User: What surface of a bacterial acyl carrier protein does this nanobody cover?

Target sequence: MTRPVVTREDIFAVVKKNIATVIEGAEGLEVTETASMKDFGADSLEMVEVVSRSMKELRIKIPRTELSTVSNLKELVDIFEHFAAAA

Starting nanobody: QVQLVESGGGLVQPGGSLRLSCAASGFTFSDYVMGWFRQDPGKEREFVAALSHSGGVTAYADSVKGRFTISRDNAKNTLYLQMNNPKPEDTAVYYCARNAEPYSRRFYTPYVYWGQGTQVTVSS

The two are predicted to dock like this:
């Protein structure tokens, strides 16, 4: 059974969109993979919401405990890629 | 004592390039969102670009998107503005500015410390 191919570019685009939706003031900002949660002033609840929306949209399931060490968007996208391949 | 000193202004031809620098001192540079603003005589200062403390998040005025690039070197306490393909309407005094609070979520306002400005003139 073949699943849709989700590219790294697709993952990053979805995560950026959800950052713009969830984090007040982030709409219209340009974001690179090196961006951290401090760059946005995001708290842990905002981060969880960004990830939850992104998992639903991409149809990727990531256990919450896998996310505890993420420090920037590159690491987040790497985890999404890992679980996209494992699904 | 917070100090911001701009340099690199001058005359540039349309379609050329120019790089502005801002040397920062008197505060922990890497804690702050920094911005570039510009001003024509008799007008209010206009937002140009802002950059998060690590450089990972940027905001640009629509009029400069795709042409100007803001960057920083936190090891050298320096903010930059790379101006590519400048147009005559980019002629202005350019100011470096520091956002009011460390780790601010706000990229457009408030800015409370300002440099003296550097003139950029786009001729022809």
């Amino acid at each position: 059974m073949t699943r849709p191919v989700v590219t790294r570019e697709d993952i990053f685009a979805v995560v950026k969109k959800n950052i713009a939706t969830v984090i007040e003031g982030a709409e219209g900002l340009e974001v690179t993979e090196t961006a951290s949660m401090k760059d946005f002033g995001a708290d842990s609840l905002e981060m969880v919401e960004v990830v939850s929306r992104s998992m639903k949209e991409l149809r990727i399931k990531i256990p919450r405990t896998e996310l505890s060490t993420v420090s920037n968007l590159k690491e987040l996208v790497d985890i999404f890629e890992h679980f996209a391949a494992a699904a | 004592q917070v100090q911001l000193v701009e340099s690199g202004g001058g005359l540039v031809q349309p379609g050329g390039s120019l790089r502005l620098s801002c040397a920062a001192s008197g505060f922990t540079f890497s804690d702050y969102v920094m911005g570039w603003f510009r001003q024509d005589p008799g007008k209010e200062r206009e937002f140009v670009a802002a950059l998060s403390h690590s450089g990972g998040v940027t905001a640009y005025a629509d009029s400069v998107k795709g042409r100007f690039t803001i960057s920083r070197d936190n090891a050298k306490n320096t903010l930059y503005l790379q101006m590519n393909n400048p147009k005559p309407e980019d002629t202005a005094v350019y100011y470096c500015a520091r956002n009011a609070e460390p780790y601010s979520r706000r990229f457009y306002t408030p800015y409370v410390y300002w440099g003296q400005g550097t003139q950029v003139t786009v001729s022809s």

Expert: It covers a patch of loop and short helix, where the target's hydrophobic L29 and F40 lie among the acidic E30, D39 and E46. CDR2 and CDR3 supply most of the contacts. Residues are numbered sequentially along each chain, not by an antibody scheme. All structures and binding effects here are model predictions, not experimental findings.

User: The starting design is the running best. Its S52, in CDR2, rests against target D39 and hydrogen-bonds to it. Can the S52H variant out-bind it?

Expert: No, it is predicted to fall short. The variant cannot be placed reliably on the target. A histidine ring may be too bulky where the small serine fits.

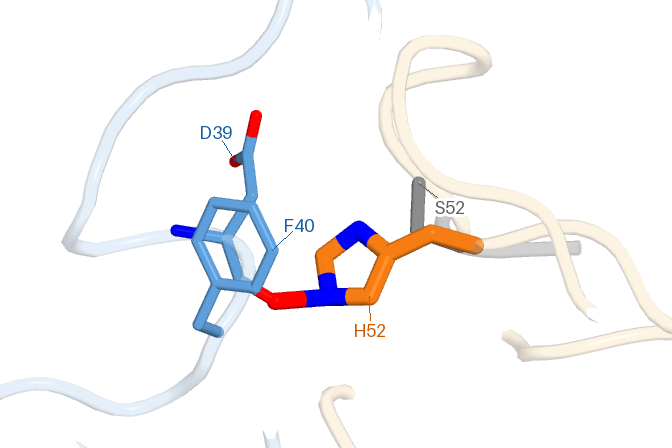
Binder mutation S52H beside target D39 and F40, with the old side chain gray, the new one orange and target residues blue. Only one of the repeated predictions is pictured each time, with dashes for its possible hydrogen bonds; the discussion ignores those that don't recur across predictions.

User: Binder F107, in CDR3, lies against target L29. Determine whether the F107L variant retains, exceeds or falls short of the binding of the running best.

Expert: It falls short in the prediction, with no dependable bound structure. Leucine is still hydrophobic, so the flat shape of phenylalanine may matter here.

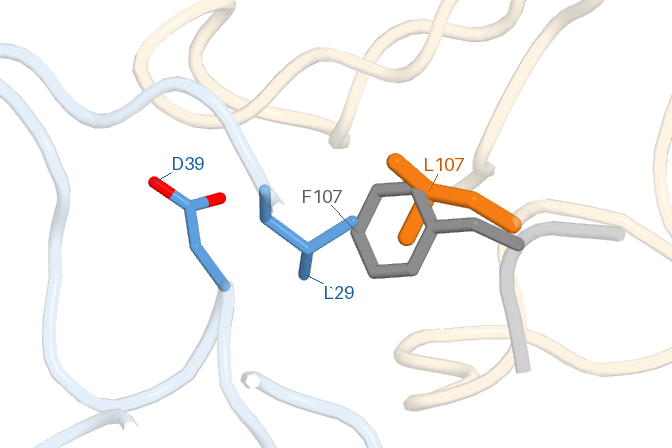
Binder mutation F107L near target L29 and D39.

User: Binder A59, in CDR2, only grazes target L29. State how A59S alters the interaction.

Expert: The predicted interaction is diminished, and the binding position becomes uncertain. A hydroxyl may be unwelcome beside leucine, though so faint a contact explains little.

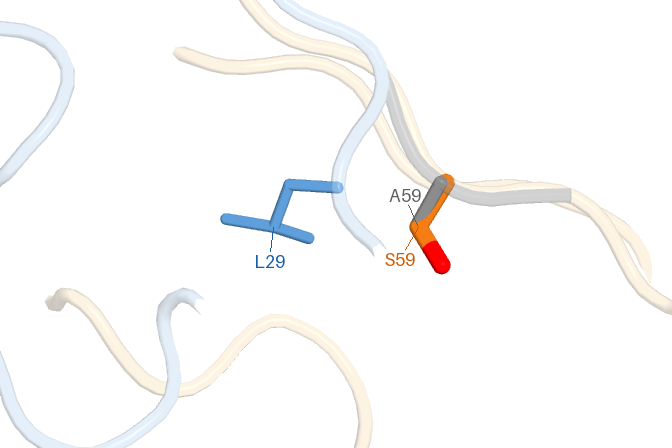
Binder mutation A59S near target L29.

User: Binder V57, in CDR2, touches target L29, D39 and F40. Would V57W make the binder better?

Expert: Probably, yes, and this variant becomes the running best. W57 contacts target I19, L29, V31, A35, S36 and F40, and hydrogen-bonds to the S36 backbone. Binder R105 gains a hydrogen bond to the target's E24 backbone, and both R105 and F107 now reach target F40. Binder S52 lets go of target D39, and S54 loses its backbone bond there. The large indole seems to fill a hydrophobic hollow that valine only skims, outweighing those losses.

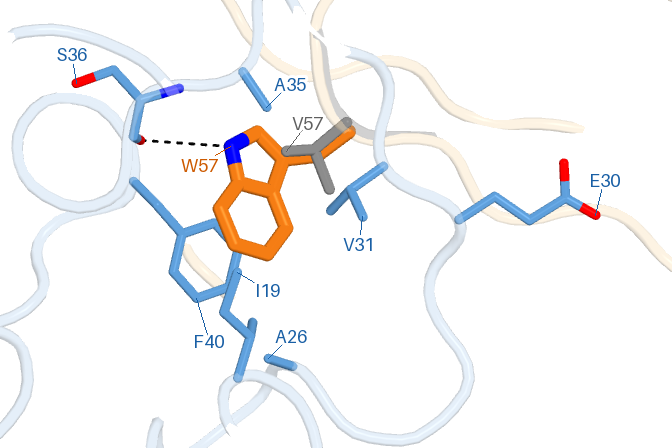
Binder mutation V57W among target I19, V31, A35, S36 and F40.

User: Binder T58, in CDR2, forms a backbone-to-backbone hydrogen bond with target E30. Does T58S cost us anything in binding?

Expert: No, it gains predicted binding and joins W57 in the running best. S58 keeps the same backbone bond, so the contacts do not explain why dropping a methyl group helps.

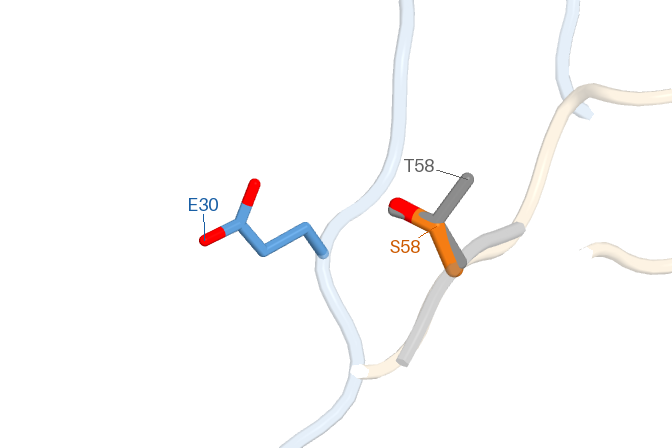
Binder mutation T58S beside target E30.

User: Binder F107 now sits against target L29 and F40. Can the F107W variant out-bind the running best?

Expert: No, the model has it falling short. W107 keeps L29 but loses F40, and binder W57 parts from target I19, V31 and A35. Binder S52 and S54 recover their bonds to target D39, without making up the difference. The larger ring may keep W57 from settling into its hollow.

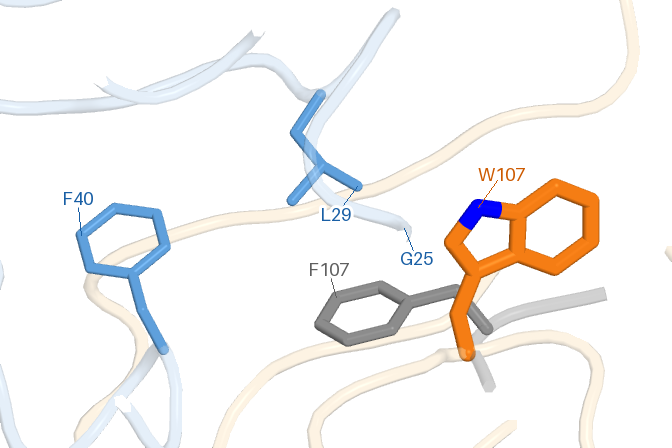
Binder mutation F107W near target G25, L29 and F40.

User: Binder W57 touches target I19, L29, V31, A35, S36 and F40, and bonds to the S36 backbone. Does the W57F variant retain, exceed or fall short of the running best's binding?

Expert: It is expected to fall short. F57 keeps the hydrophobic partners and touches target D39, but loses S36. Binder S52, H53 and S54 gain bonds to D39, while R105 loses its bond to target E24. The smaller ring probably fills the hollow less fully.

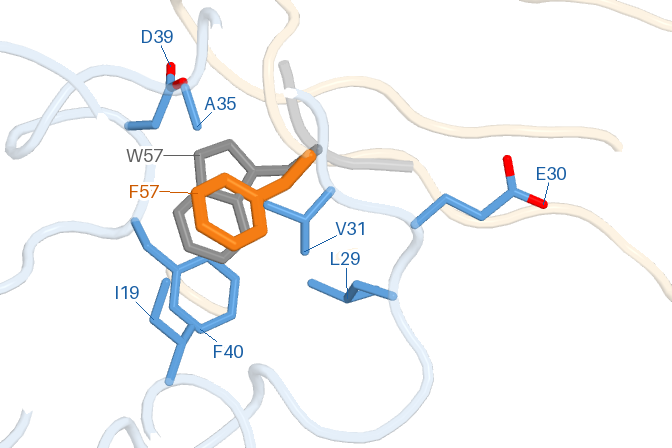
Binder mutation W57F among target I19, L29, V31, A35, D39 and F40.

User: Binder S58 pairs with the backbone of target E30, and F107 touches target L29 and F40. How do S58Q and F107Y together alter the interaction?

Expert: It is greatly diminished in the prediction. The binder shifts on the target. Q58 keeps the backbone bond, but Y107 retains only L29, and binder W57 loses target I19, A35 and its bond to S36. Binder S52 and S54 return to target D39. Tyrosine's hydroxyl may suit this nonpolar spot poorly, but the mutations' effects cannot be separated.

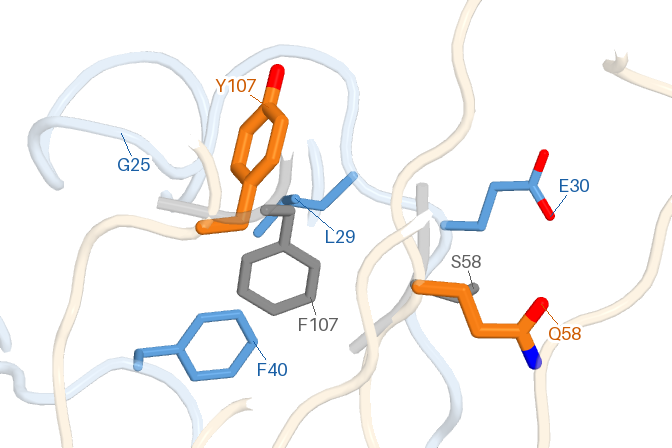
Binder mutations S58Q and F107Y near target L29, E30 and F40.

User: Binder R105, in CDR3, forms a salt bridge with target E46, bonds to the backbones of E24 and G41, and touches F40. Would R105F make the binder better?

Expert: Probably not; it looks far worse, and no credible complex emerges. Phenylalanine offers neither positive charge nor side-chain hydrogen-bond donors, which this acidic edge likely needs.

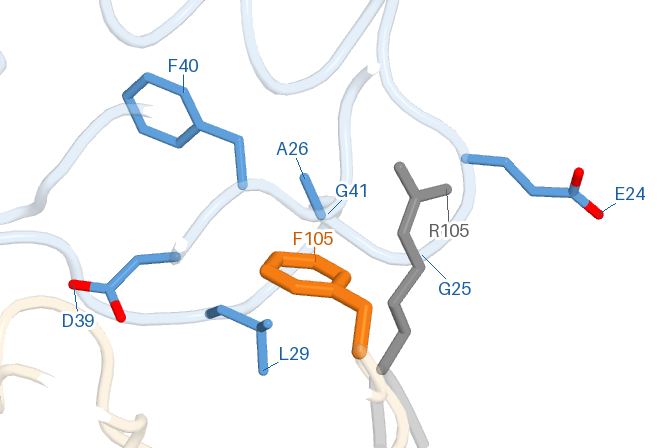
Binder mutation R105F near target E24, F40 and G41.

User: Binder G56, in CDR2, makes a backbone-to-backbone hydrogen bond with target T32. Does G56A cost us any binding?

Expert: No, predicted binding rises, making this the running best. A56 keeps the bond and adds contact with target A35. The methyl group probably covers a little more surface, and it may steady the loop. Binder W57 loses its contact and bond with target S36, so these appear dispensable.

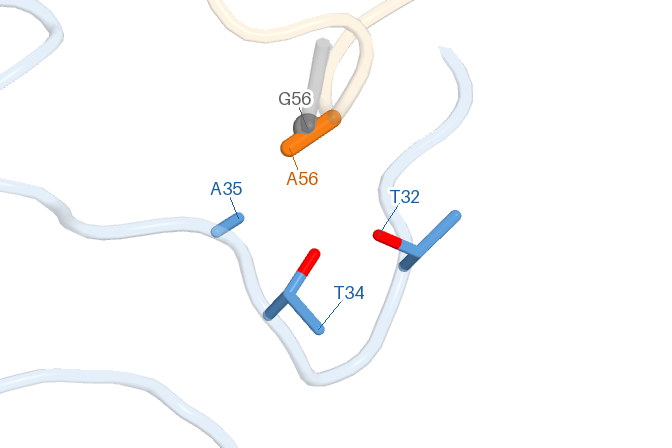
Binder mutation G56A beside target T32, T34 and A35.

User: With A56 in place, binder F107 still touches target L29 and F40. Can the F107W variant out-bind this running best?

Expert: No, it is predicted to fall far short. This time the model finds no trustworthy placement, consistent with tryptophan being too large here.

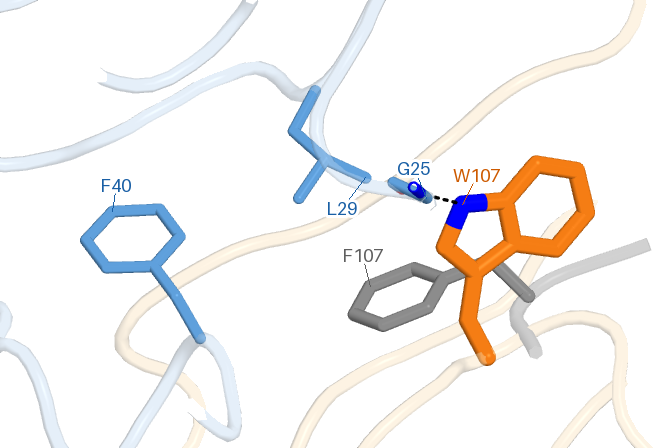
Binder mutation F107W near target G25, L29 and F40.

User: Binder R105 engages target E24, F40, G41 and E46, while F107 meets target L29 and F40. Determine whether R105V with F107P retains, exceeds or falls short of the running best's binding.

Expert: Predicted binding falls far short, and the complex is left unresolved. Valine cannot form the salt bridge, while proline removes the aromatic ring and constrains the loop. Either could be responsible.

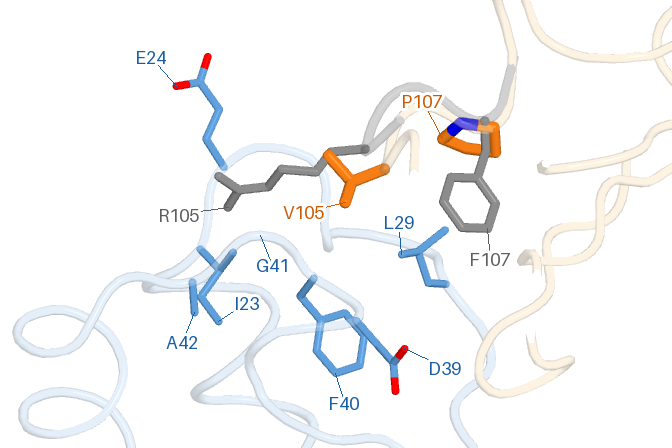
Binder mutations R105V and F107P near target E24, L29, F40 and G41.

User: Binder A56 bonds to the backbone of target T32 and touches A35, and R105 has the same partners as before. State how A56L with R105V alters the interaction.

Expert: The modelled interaction is sharply diminished, with no reliable binding position. Losing arginine is a plausible cause, given the R105F result, so this variant says little about leucine at 56.

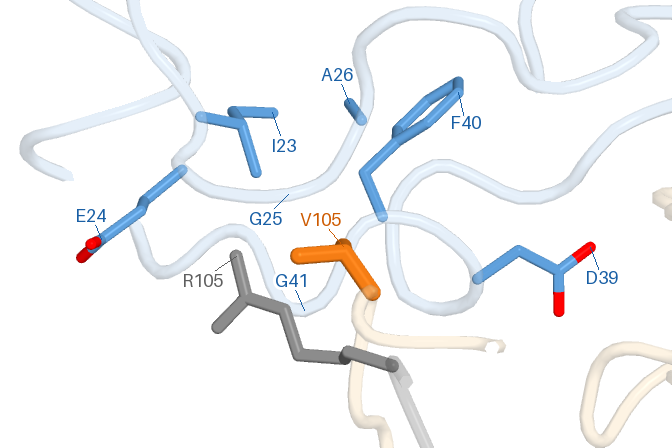
Binder mutation R105V near target E24, F40 and G41.

User: Binder A56 contacts target T32 and A35, whereas V112, in CDR3, has no lasting contact with the target. Would A56D with V112D make the binder better?

Expert: Probably, yes, and both mutations enter the running best. D56 keeps the backbone bond and the A35 contact, adds hydrogen bonds to target T32 and T34, and rests against T34. D112 makes no persistent contact either. A carboxylate suits threonine hydroxyls, which makes D56 the likelier contributor, but neither mutation is tested alone.

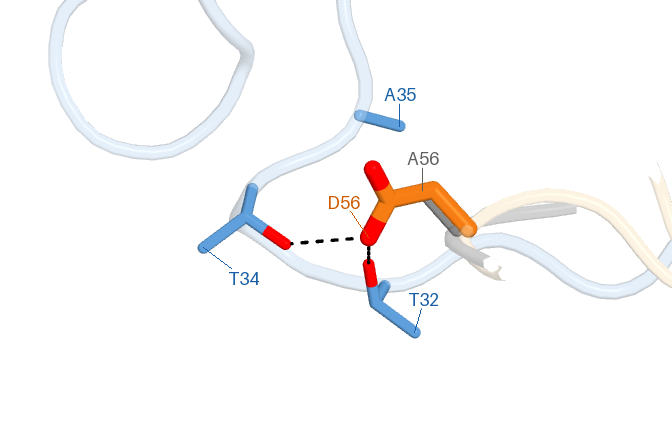
Binder mutation A56D beside target T32, T34 and A35.

User: Binder W57 touches target I19, L29, V31, A35 and F40, and F107 shares L29 and F40. Does W57V with F107W cost us anything?

Expert: Yes, much predicted binding is lost. V57 reaches only target L29, D39 and F40, and W107 only L29. Binder R105 loses target E24 and F40, while binder S52 and H53 return to target D39 and K38, respectively. The larger ring at 107 does not appear to compensate for a smaller residue at 57.

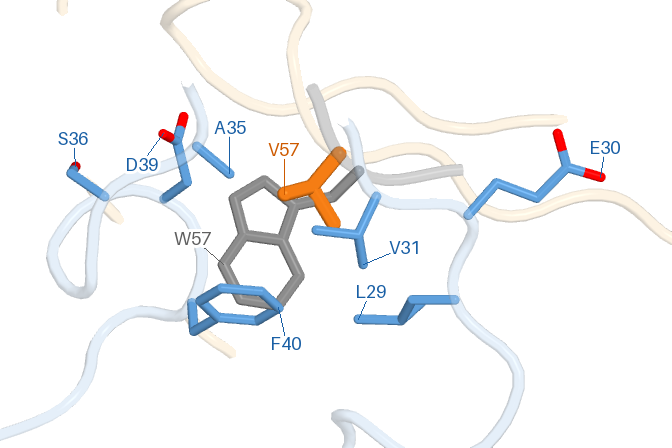
Binder mutation W57V near target L29, V31, A35, D39 and F40.

User: Binder E101, in CDR3, has no stable target contact, and F107 lies on target L29 and F40. Can E101Q with F107W out-bind the running best?

Expert: No, it falls far short in the model and cannot be positioned with confidence. F107W alone was unfavorable in earlier backgrounds and may suffice to explain this; the effect of E101Q stays unknown.

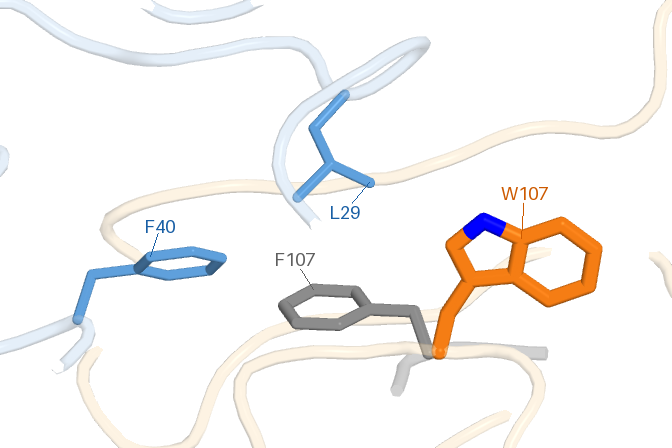
Binder mutation F107W near target L29 and F40, with the variant laid onto the earlier design's pose.

User: Binder W57 occupies the hollow lined by target I19, L29, V31, A35 and F40. Does W57V alone retain, exceed or fall short of the running best's binding?

Expert: It is computed to fall far short. V57 loses I19, V31 and A35 and touches target D39 instead. Again binder R105 leaves target E24 and F40, and binder S52 and H53 return to target D39 and K38. This isolates position 57: tryptophan appears both to fill the hollow and to help seat CDR3.

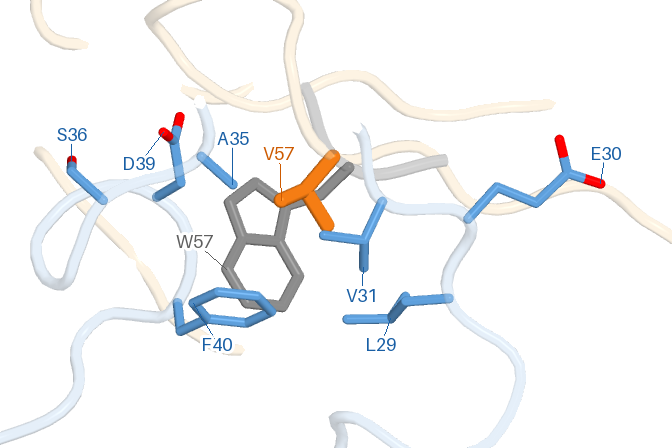
Binder mutation W57V near target L29, V31, A35, D39 and F40.

User: Binder F107 rests on target L29 and F40. How does F107V alter the interaction?

Expert: The predicted interaction is much diminished, with no convincing bound arrangement. Short, branched valine probably cannot cover both residues as the phenyl ring does.

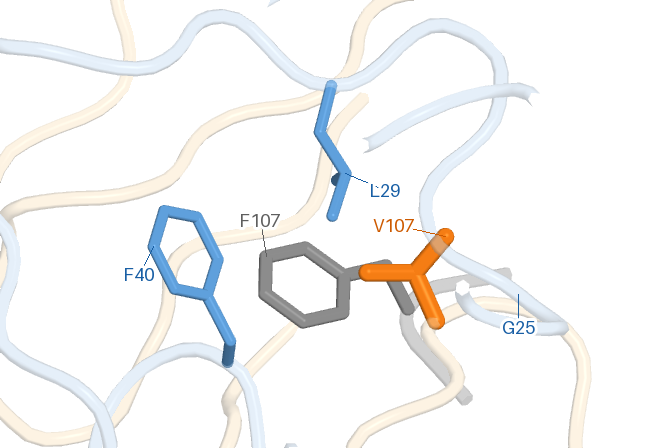
Binder mutation F107V near target G25, L29 and F40.

User: In the running best, with D56 and D112, F107 has those same partners. Would F107W alone make this binder better?

Expert: Probably not; it looks far worse, and its placement is again uncertain. With smaller and larger replacements both losing, the site seems to need phenylalanine's particular size and shape.

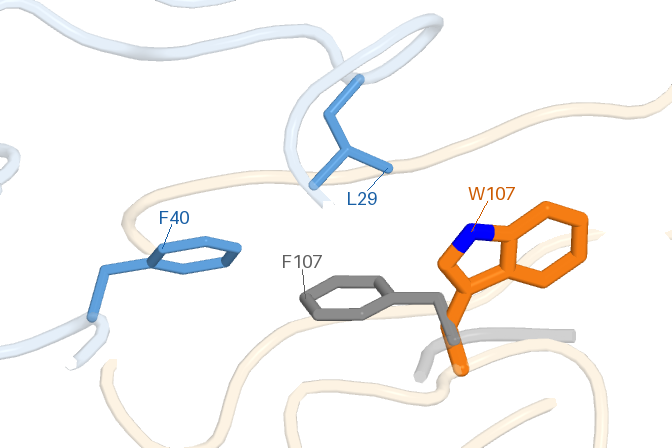
Binder mutation F107W near target L29 and F40, with the variant laid onto the earlier design's pose.

User: Which design comes out best overall?

Expert: The one carrying G56D, V57W, T58S and V112D relative to the start. It is predicted to bind far better than the starting nanobody, and its modelled interface is confident.

Final sequence: QVQLVESGGGLVQPGGSLRLSCAASGFTFSDYVMGWFRQDPGKEREFVAALSHSGDWSAYADSVKGRFTISRDNAKNTLYLQMNNPKPEDTAVYYCARNAEPYSRRFYTPYDYWGQGTQVTVSS

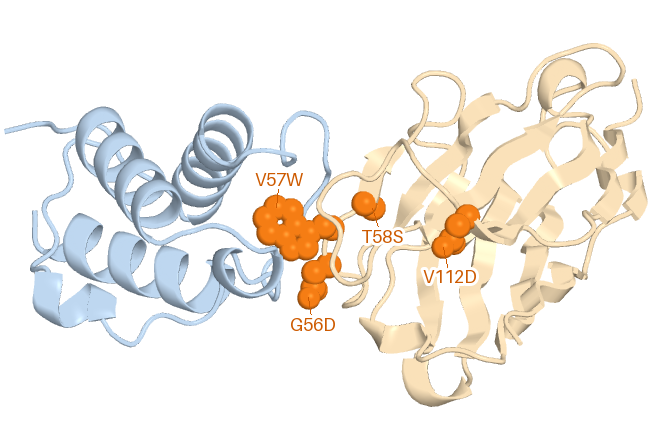
The whole final complex, with the target pale blue, the binder pale orange and side chains that differ from the start as orange spheres.

User: What does this target want from a binder?

Expert: The predictions favor a hydrophobic center with polar anchors around it. At binder position 57 they favor tryptophan, filling the hollow of target I19, L29, V31, A35 and F40. At 107 they favor phenylalanine against target L29 and F40. At 105 they favor arginine, which pairs with target E46 and bonds to the E24 backbone.

Along CDR2, binder positions 56 and 58 make backbone bonds with target T32 and E30, and binder Y60 rests against E30. Serine is preferred at 58. At 56 alanine beats glycine, and aspartate adds bonds to target T32 and T34, though its benefit is seen only together with D112.

The predictions argue against shrinking 57, resizing 107, making 105 hydrophobic, or introducing S52H or A59S. They also discourage chasing hydrogen bonds to target D39 at the expense of the hollow, since those bonds repeatedly return in variants predicted to bind less well.